# Tuning a minibinder against a DUF1877 family protein

The target is a DUF1877 family protein from Cyanophyceae.

Target sequence: MSTAIVLSQVSSKVLEKLKENPYAYDVFFEAITISDPNDWQEFKSVFHQQDFDEFKADVPRLLAEGKNRWLYLGENWQTIQFYLTATCGEEDLIFPNSYSKDGNDLLRVNAVTSVNYLKYERSIRYFTADEVKDVGEELSRVAQEDDRERLRKICQKAKVKFWEREYENWLEYTELFNELIDYYKDAADQGNAMLISIG

Starting binder sequence: NTVTLKKPGGKIIEIPKSEYDEVVKFVEGKKIEVTENSTVEELKKVAKELFKVYRKKGVKEVRKLLWLLQAMISKLEQ

Predicted starting complex, target first:
Amino acid sequence: MSTAIVLSQVSSKVLEKLKENPYAYDVFFEAITISDPNDWQEFKSVFHQQDFDEFKADVPRLLAEGKNRWLYLGENWQTIQFYLTATCGEEDLIFPNSYSKDGNDLLRVNAVTSVNYLKYERSIRYFTADEVKDVGEELSRVAQEDDRERLRKICQKAKVKFWEREYENWLEYTELFNELIDYYKDAADQGNAMLISIG
Amino acid sequence: NTVTLKKPGGKIIEIPKSEYDEVVKFVEGKKIEVTENSTVEELKKVAKELFKVYRKKGVKEVRKLLWLLQAMISKLEQ
């Protein structure tokens, strides 16, 4: 099984907690299975009791936000990244999202990963709420383009030959890509940050 | 190829068949079934069992299945 990516939305407040405390992601991730936020027995595998008592005030918000809709890209992230940036492969996971100054640059947005990461866990990346607004706006512009024409431009920029098979392959991903666009628009509208988990 | 899942109330979601097959394969040895008719509560029970394995072993493949289940369950609850 190759690298998979999943997205989730968090408030800026939860994002700051995630930056501060390595346990916050585990609580956020397990939220759908936690029944009682006060029952430390449900958290024994994550915390010593003393650590849980100190952390406890954050638990209700982490659980509430962890139960919001997550978007699973799975292994399909590479095809989407190529369509957005003309780059591919796992080495591109550290690619800067905003490196280009060109007004029409297809490479301004890499919505499936970020250069921002949690210092204690590099596989958990993020966009701040302000960055999410920028990503959402660029995805809206990409959504206005004809898919075939954009794919041709992407292949040209990547210096790879465009084949009709490449367009046919892309058609298999358009529903997921539209979900990604909508997910970023929803996050931007709500003032949320984006969490990007890579595994 | 996709697999169609139904939740109470008749709403439908689609997921890639390869991802569905991975969940089914993993839960087979646990005597837990995931079907097109699985409820949100049944999927949460599967997630609970997978989290027990994940907490003990930290297996990357289990984490990926949990991400898939989290996305499925959260979408069904909207």
């Amino acid at each position: 099984m190759s690298t998979a990516i999943v997205l989730s939305q968090v408030s800026s407040k939860v994002l700051e907690k995630l930056k501060e405390n390595p346990y916050a992601y585990d609580v956020f991730f397990e939220a759908i299975t936690i029944s009682d936020p006060n029952d430390w027995q449900e958290f024994k595998s994550v915390f010593h009791q003393q650590d849980f008592d100190e952390f406890k005030a954050d638990v209700p918000r982490l659980l509430a936000e962890g139960k919001n809709r997550w978007l699973y890209l799975g292994e399909n992230w590479q095809t989407i990244q190529f369509y957005l940036t003309a780059t591919c492969g796992e080495e591109d996971l550290i690619f800067p999202n905003s490196y280009s100054k060109d007004g029409n640059d297809l490479l301004r947005v890499n919505a499936v990963t970020s250069v921002n990461y949690l210092k204690y866990e590099r596989s958990i990346r993020y966009f701040t709420a302000d960055e999410v607004k920028d990503v959402g706006e660029e995805l809206s512009r990409v959504a206005q383009e004809d898919d075939r024409e954009r794919l041709r431009k992407i292949c040209q920029k990547a210096k790879v030959k465009f084949w009709e098979r490449e367009y046919e392959n892309w058609l298999e991903y358009t529903e997921l890509f539209n979900e990604l666009i909508d997910y970023y628009k929803d996050a931007a509208d709500q003032g949320n940050a984006m969490l990007i988990s890579i595994g | 190829n996709t697999v169609t899942l139904k939740k109470p109330g008749g709403k439908i979601i689609e997921i890639p068949k390869s991802e569905y097959d991975e969940v089914v394969k993993f839960v087979e040895g646990k005597k837990i079934e995931v079907t097109e008719n699985s409820t949100v509560e049944e999927l949460k029970k599967v997630a609970k069992e997978l989290f027990k394995v994940y907490r003990k072993k930290g297996v990357k493949e289990v984490r990926k299945l949990l991400w898939l289940l989290q996305a499925m369950i959260s979408k069904l609850e909207q």

All structures and outcomes here are computed predictions, and none has been confirmed by experiment.

## Trial 1: E19L+R63V

The E19L+R63V variant was predicted to perform far worse than the starting design, our first reference. Binder E19, in helix 1, had rested against target Y72, and R63, in helix 3, against target F29. With both long, charged side chains replaced by hydrophobic ones, the binder could not be placed reliably, so neither change could be singled out.

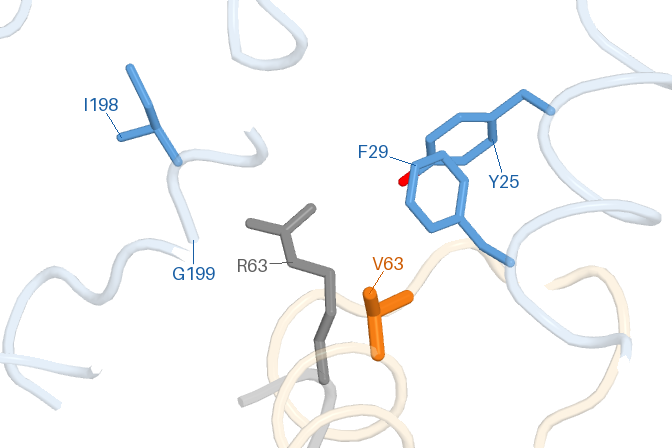
R63V near target Y25, F29, I198 and G199, with the old side chain gray, the new one orange and target residues blue. In every panel, a dashed line is a polar contact in that particular model; the text follows the consensus of the predictions, so the two can differ.

## Trial 2: W67F

W67F looked like a wash in the prediction, and the reference stayed. Binder W67, in helix 3, lay against target V6, F29, Y72 and S197 to G199, and hydrogen-bonded to target Y25. Phenylalanine lost that bond but kept the packing, while binder R63 gained a hydrogen bond to target S123. Aromatic packing may have been the main job at this position.

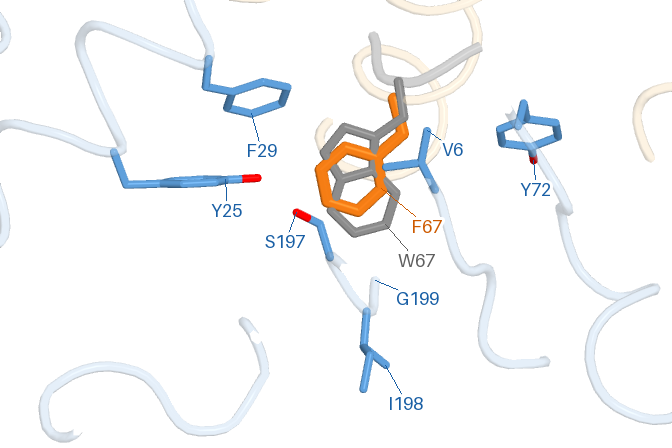
W67F among target V6, Y25, F29, Y72 and S197 to G199.

## Trial 3: V59M+L68E

The V59M+L68E variant gained predicted affinity and became the reference. Binder loop position 59 had no lasting target contact before or after. In helix 3, glutamate leaned on target Y72 as leucine had, and neighboring W67 traded target Y72 for W70. These small differences did not explain the gain or reveal which change supplied it.

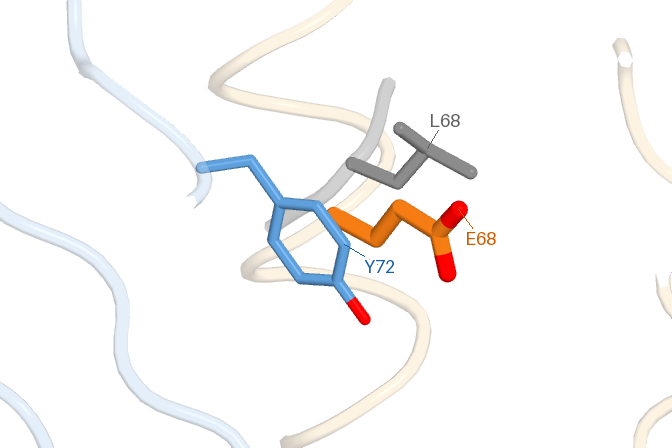
L68E beside target Y72.

## Trial 4: F51M+Q70Y

Swapping in F51M+Q70Y gave a much weaker predicted binder, and the pair was dropped. Binder F51, in helix 2, had covered target F29, E30 and T33, but methionine missed T33. In helix 3, Q70 had touched target I32 and W70 and hydrogen-bonded to the G66 backbone. Tyrosine bonded to the target's F29 backbone instead and added packing with F29 and T33.

Elsewhere, binder R63 lost a salt bridge to target E121, and W67 lost its bond to target Y25. Losing one ring, accommodating another, or both may have unsettled the fit.

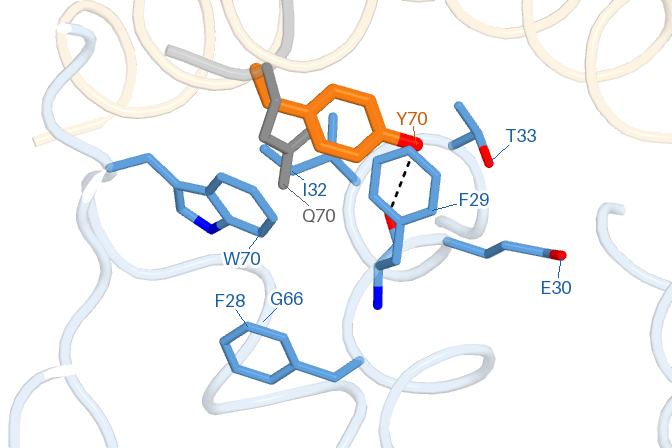
Q70Y near target F29, I32, T33, G66 and W70.

## Trial 5: K44M+A71I

Introduced into the reference, K44M+A71I produced a large loss in predicted binding and was discarded. Binder K44, in helix 2, had only grazed target I32 and T33, while A71, in helix 3, sat against target W70 and Y72. The variant had no trustworthy docked arrangement. A branched isoleucine may not fit where alanine's methyl group did, though K44M could also have been responsible.

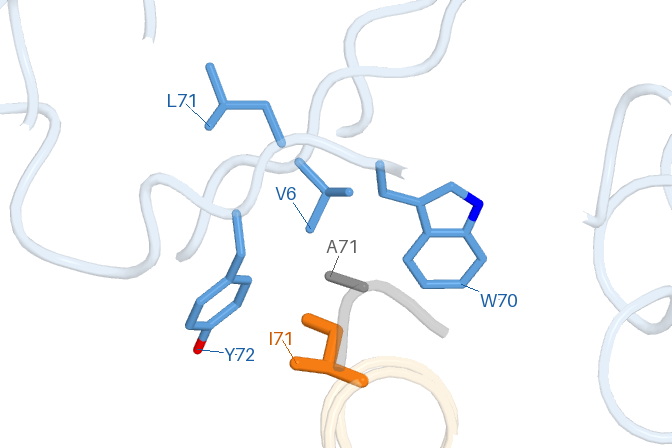
A71I near target V6, W70, L71 and Y72.

## Trial 6: I32A+M72K

Given I32A+M72K, the binder was expected to bind far better, and this became the reference. Neither binder position, 32 in helix 1 or 72 in helix 3, held a consistent target contact before or after. Elsewhere, binder K6 replaced R63 as the salt-bridge partner of target E121, and W67 moved from target W70 back to Y72. The effect may have been indirect, through how the binder's helices sit together, but the contacts left its size unexplained.

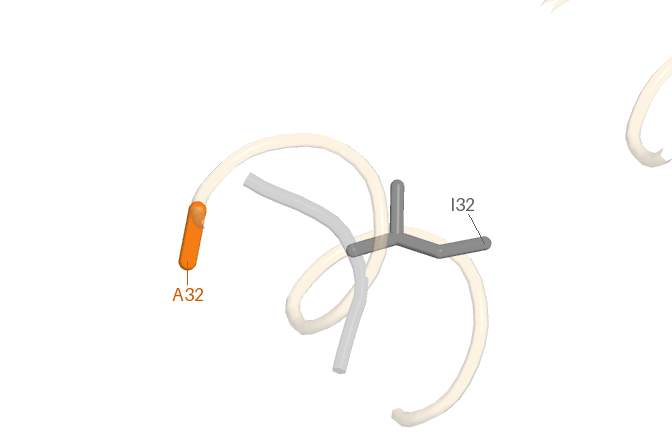
I32A, with the old binder laid onto the new pose and no target residue close enough to draw.

## Trial 7: P8I+R55Q

P8I+R55Q performed far worse than the reference in the model and was not kept. Binder P8, in a loop, had brushed target Y23 and D26, whereas isoleucine settled against target Y25, Y120 and E121. In helix 2, R55 had formed salt bridges with target E30 and E42, but neutral glutamine only touched target S45. Binder K6 also lost its bridge to target E121. Lost charge pairing was a plausible cause, as was removing a proline that stiffened the loop.

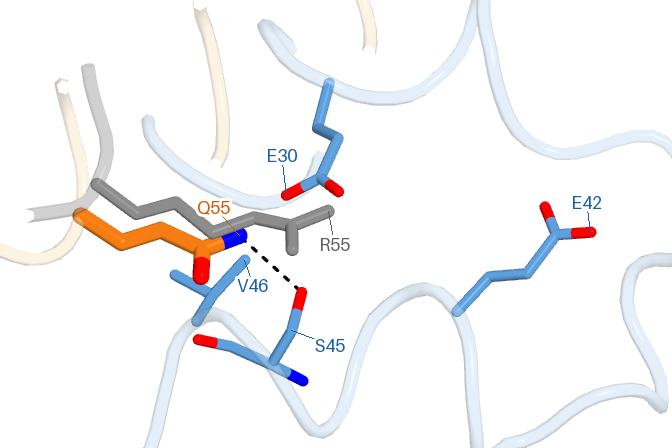
R55Q near target E30, E42, S45 and V46.

## Trial 8: F51L+Q70A

The F51L+Q70A mutant looked like a predicted step backward, so the reference held. Leucine at binder position 51 kept target E30 but let go of F29 and T33. Alanine at binder position 70 still met target I32 and W70, though it could not make glutamine's hydrogen bond to the G66 backbone. Binder W67 also slipped off target Y72. With both side chains shrinking at once, the cost could not be assigned.

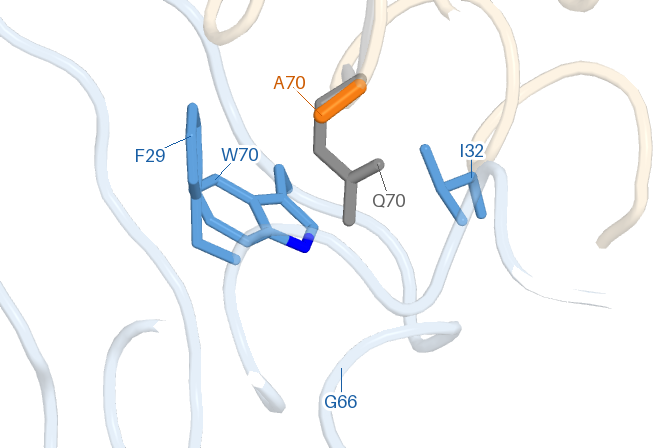
Q70A near target F29, I32, G66 and W70.

## Trial 9: K64R+Q78K

The K64R+Q78K variant kept about the same predicted affinity and was not adopted. Binder K64, in helix 3, touched target M1 and A4, hydrogen-bonded to the S2 backbone and formed a salt bridge with target E75. Arginine preserved all of this and added a bond to the target's G199 backbone. The binder's terminal residue, 78, switched from target R69 to N68, and binder K60 reached target G199. The added contacts brought no net benefit.

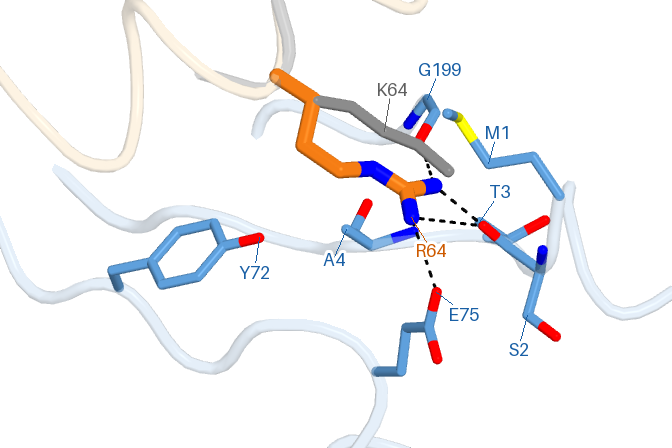
K64R near target M1, S2, A4, E75 and G199.

## Trial 10: F51L

With F51L alone, the binder ended up weaker in the prediction, and the change was dropped. Leucine again touched target E30 without F29 or T33, and binder K6 lost its salt bridge to target E121. Both side chains are hydrophobic, so shape probably mattered: a broad, flat ring may cover this stretch of target helix better. F51L was thus enough to account for the setback in trial 8.

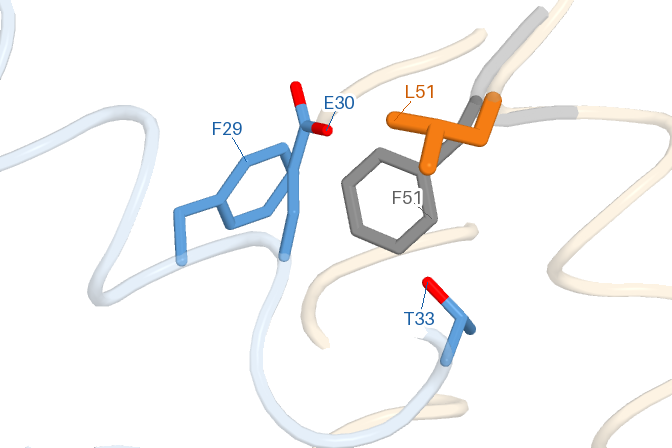
F51L beside target F29, E30 and T33.

## Trial 11: A47Y

A47Y produced a large drop in modelled binding and was set aside. Binder A47, in helix 2, had made only glancing contact with target T33. Tyrosine landed against target I94 and F95 as the binder shifted position. The contacts of binder F51 with target T33, K6 with target E121, and E61 with target M1 disappeared. The original arrangement apparently had no room for so large a side chain.

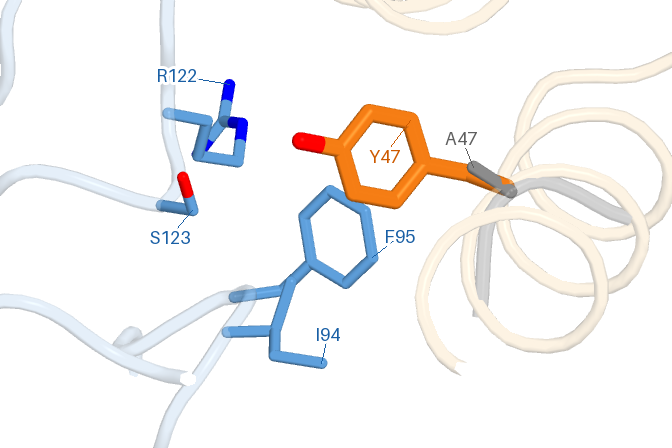
A47Y near target I94, F95, R122 and S123, with the old binder laid onto the new pose.

## Trial 12: G9D+F51A

A binder carrying G9D+F51A was expected to bind far worse, leaving the reference in place. Binder G9, in a loop, had skimmed target Y23 and D26, while aspartate met target V46. Alanine at binder position 51 scarcely reached target E30 and T33 and lost F29, and the bridge from binder K6 to target E121 broke again. Removing the ring probably hurt, although replacing a flexible glycine may have contributed.

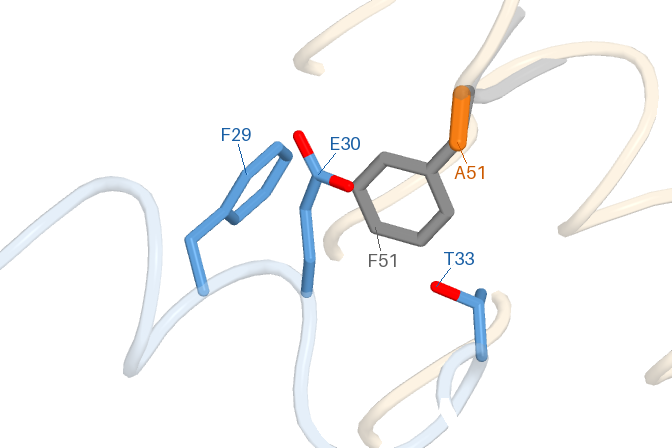
F51A beside target F29, E30 and T33.

## Trial 13: K60A+K64R

K60A+K64R was predicted to perform on par with the reference, which stayed. Binder position 60, in helix 3, had no persistent target contact as lysine or alanine. Arginine at 64 kept target M1, A4 and the S2 backbone bond and again bonded to the G199 backbone, but this time lacked the salt bridge to target E75. Together with trial 9, this suggested that either long, basic side chain would serve.

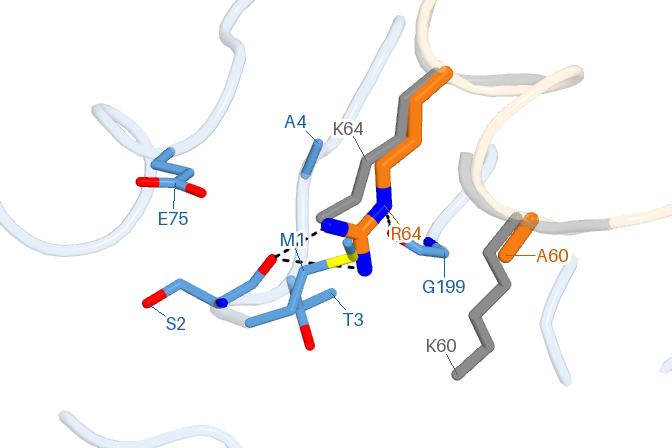
K64R and K60A, with target M1, S2, A4, E75 and G199.

## Trial 14: Q70A

On its own, Q70A looked like an improvement in predicted binding and became the reference. Alanine gave up the hydrogen bond to the target's G66 backbone but stayed against target I32 and W70. Binder W67 gained target W70 and I124, and R63 regained its salt bridge to target E121. In exchange, binder E61 left target M1, and K64 left target A4 and E75.

A small, helix-friendly residue may have let helix 3 seat better, outweighing the lost bond. In trial 8, F51L had evidently masked this benefit.

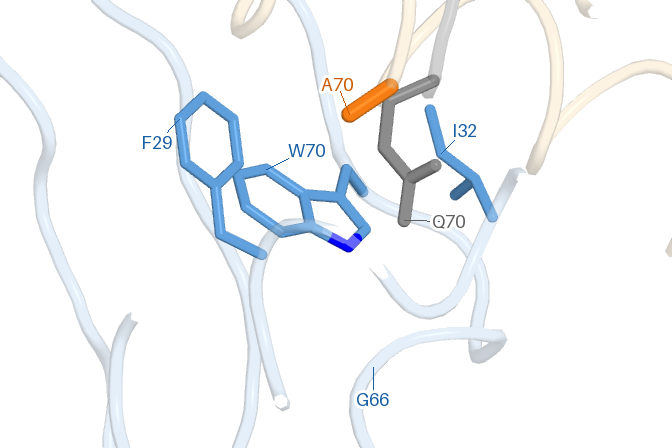
Q70A beside target F29, I32, G66 and W70.

## Trial 15: F51L+E68R

The F51L+E68R variant lost a great deal of predicted affinity and was discarded. This time leucine at binder position 51 reached target F29, E30 and T33, and arginine at 68 touched target Y72 as glutamate had. Binder R63 gained a hydrogen bond to target S123, while Q78 left target R69. So little changed that the contacts could not explain the drop. It exceeded that of F51L in an earlier reference, hinting that the charge reversal was also costly.

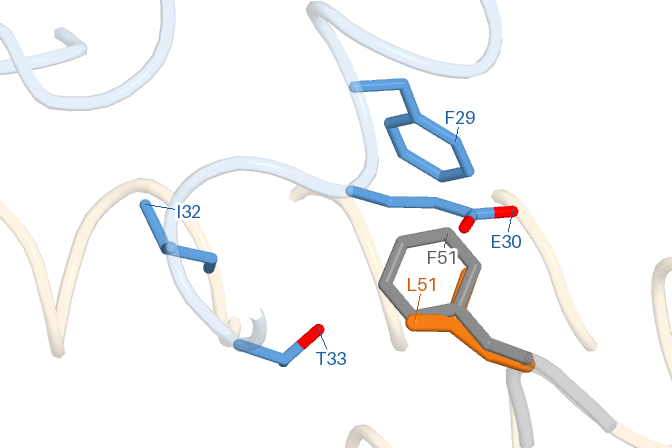
F51L near target F29, E30, I32 and T33.

## Trial 16: K44R+F51V

Swapping in K44R+F51V left the binder much weaker in the model, and neither change was kept. Where lysine had only grazed the target, binder R44 hydrogen-bonded to the target's I32 backbone and lay along T33, I34 and S35, but it also approached the positive target K67. Valine at binder position 51 missed target F29. Binder W67 lost target I124, while R63 bonded to target S123. Charge repulsion and the missing ring could both have outweighed the new contacts.

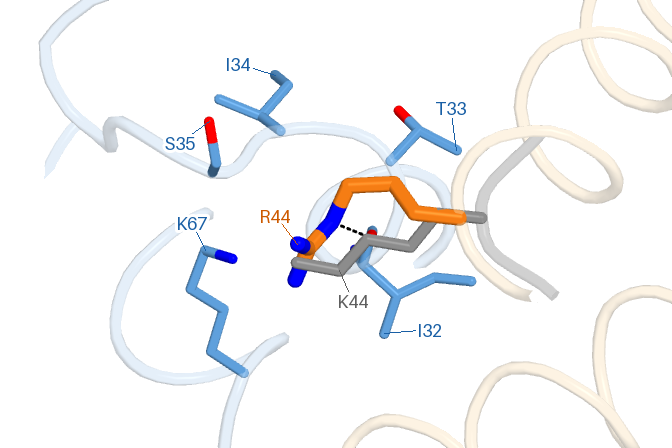
K44R near target I32, T33, I34, S35 and K67.

## Trial 17: F51M+K75V

F51M+K75V produced a large loss in computed binding, so the reference stood. Binder K75, in helix 3, had sat near the similarly charged target R69, and valine replaced that repulsion with packing. Methionine at binder position 51 again missed target T33, W67 lost target I124, and R63 bonded to target S123. Any electrostatic relief may have been swamped by losing the ring or by valine's poor fit in helices.

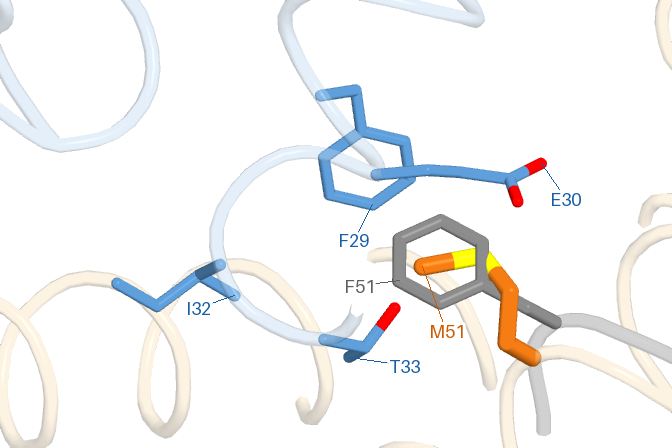
F51M near target F29, E30, I32 and T33.

## Trial 18: F51L+W67F

Given F51L+W67F, the binder was expected to bind worse, and the pair was dropped. Binder L51 retained target F29, E30 and T33. Binder F67 kept target V6, F29 and S197 to G199, but lost W70, I124 and the hydrogen bond to Y25.

Around them, binder K44, K48 and E61 picked up target S35, D39 and M1, respectively, while binder K6, R63 and K64 lost target Y120, F29 and G199. The result resembled F51L alone, so W67F need not have added to the cost.

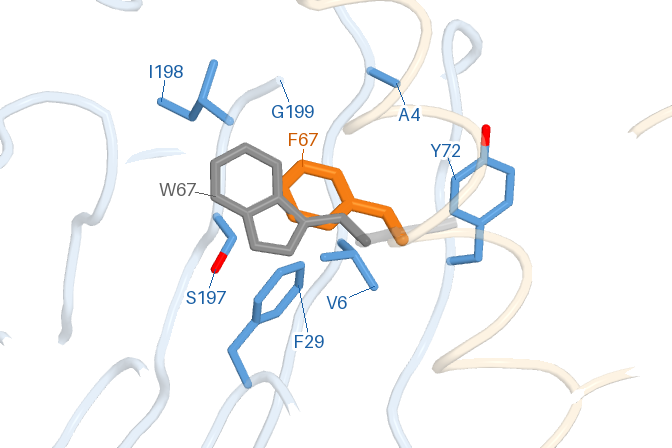
W67F among target A4, V6, F29, Y72 and S197 to G199.

## What this target wants from a binder

The best design came from trial 14 and carried I32A+V59M+L68E+Q70A+M72K. It was predicted to bind far better than the starting design, with a confidently modelled interface.

Final binder sequence: NTVTLKKPGGKIIEIPKSEYDEVVKFVEGKKAEVTENSTVEELKKVAKELFKVYRKKGMKEVRKLLWELAAKISKLEQ

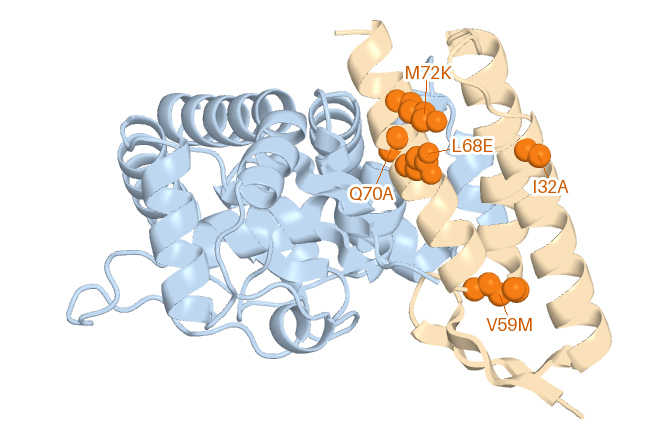
The final complex, with the target pale blue, the binder pale orange and side chains that differ from the start as orange spheres.

The predictions favor a hydrophobic core built from binder helices 2 and 3, with F51, Y54, L66 and W67 gathered around target F29. Position 51 appears to need its ring: every variant that replaced phenylalanine fared worse, though only leucine was tested alone. Position 67 suits a large aromatic against target V6 and S197 to G199, and phenylalanine matched tryptophan in the starting design.

Small side chains are favored where the partners come close. Alanine beat glutamine at binder position 70, facing target I32 and W70. Tyrosine at binder position 47 was strongly disfavored, and paired changes suggest avoiding bulk at 70 and 71 too.

Around that core, the predictions support keeping basic binder residues: R55 for target E30 and E42, R63 for target E121, and lysine or arginine at 64 for the target's S2 backbone. They also favor retaining E68 beside target Y72, along with M59, A32 and K72, which made no steady target contact. All of this evidence came from paired changes. Finally, extra contacts were a poor reason to accept a change, since several variants made new ones and still lost predicted affinity.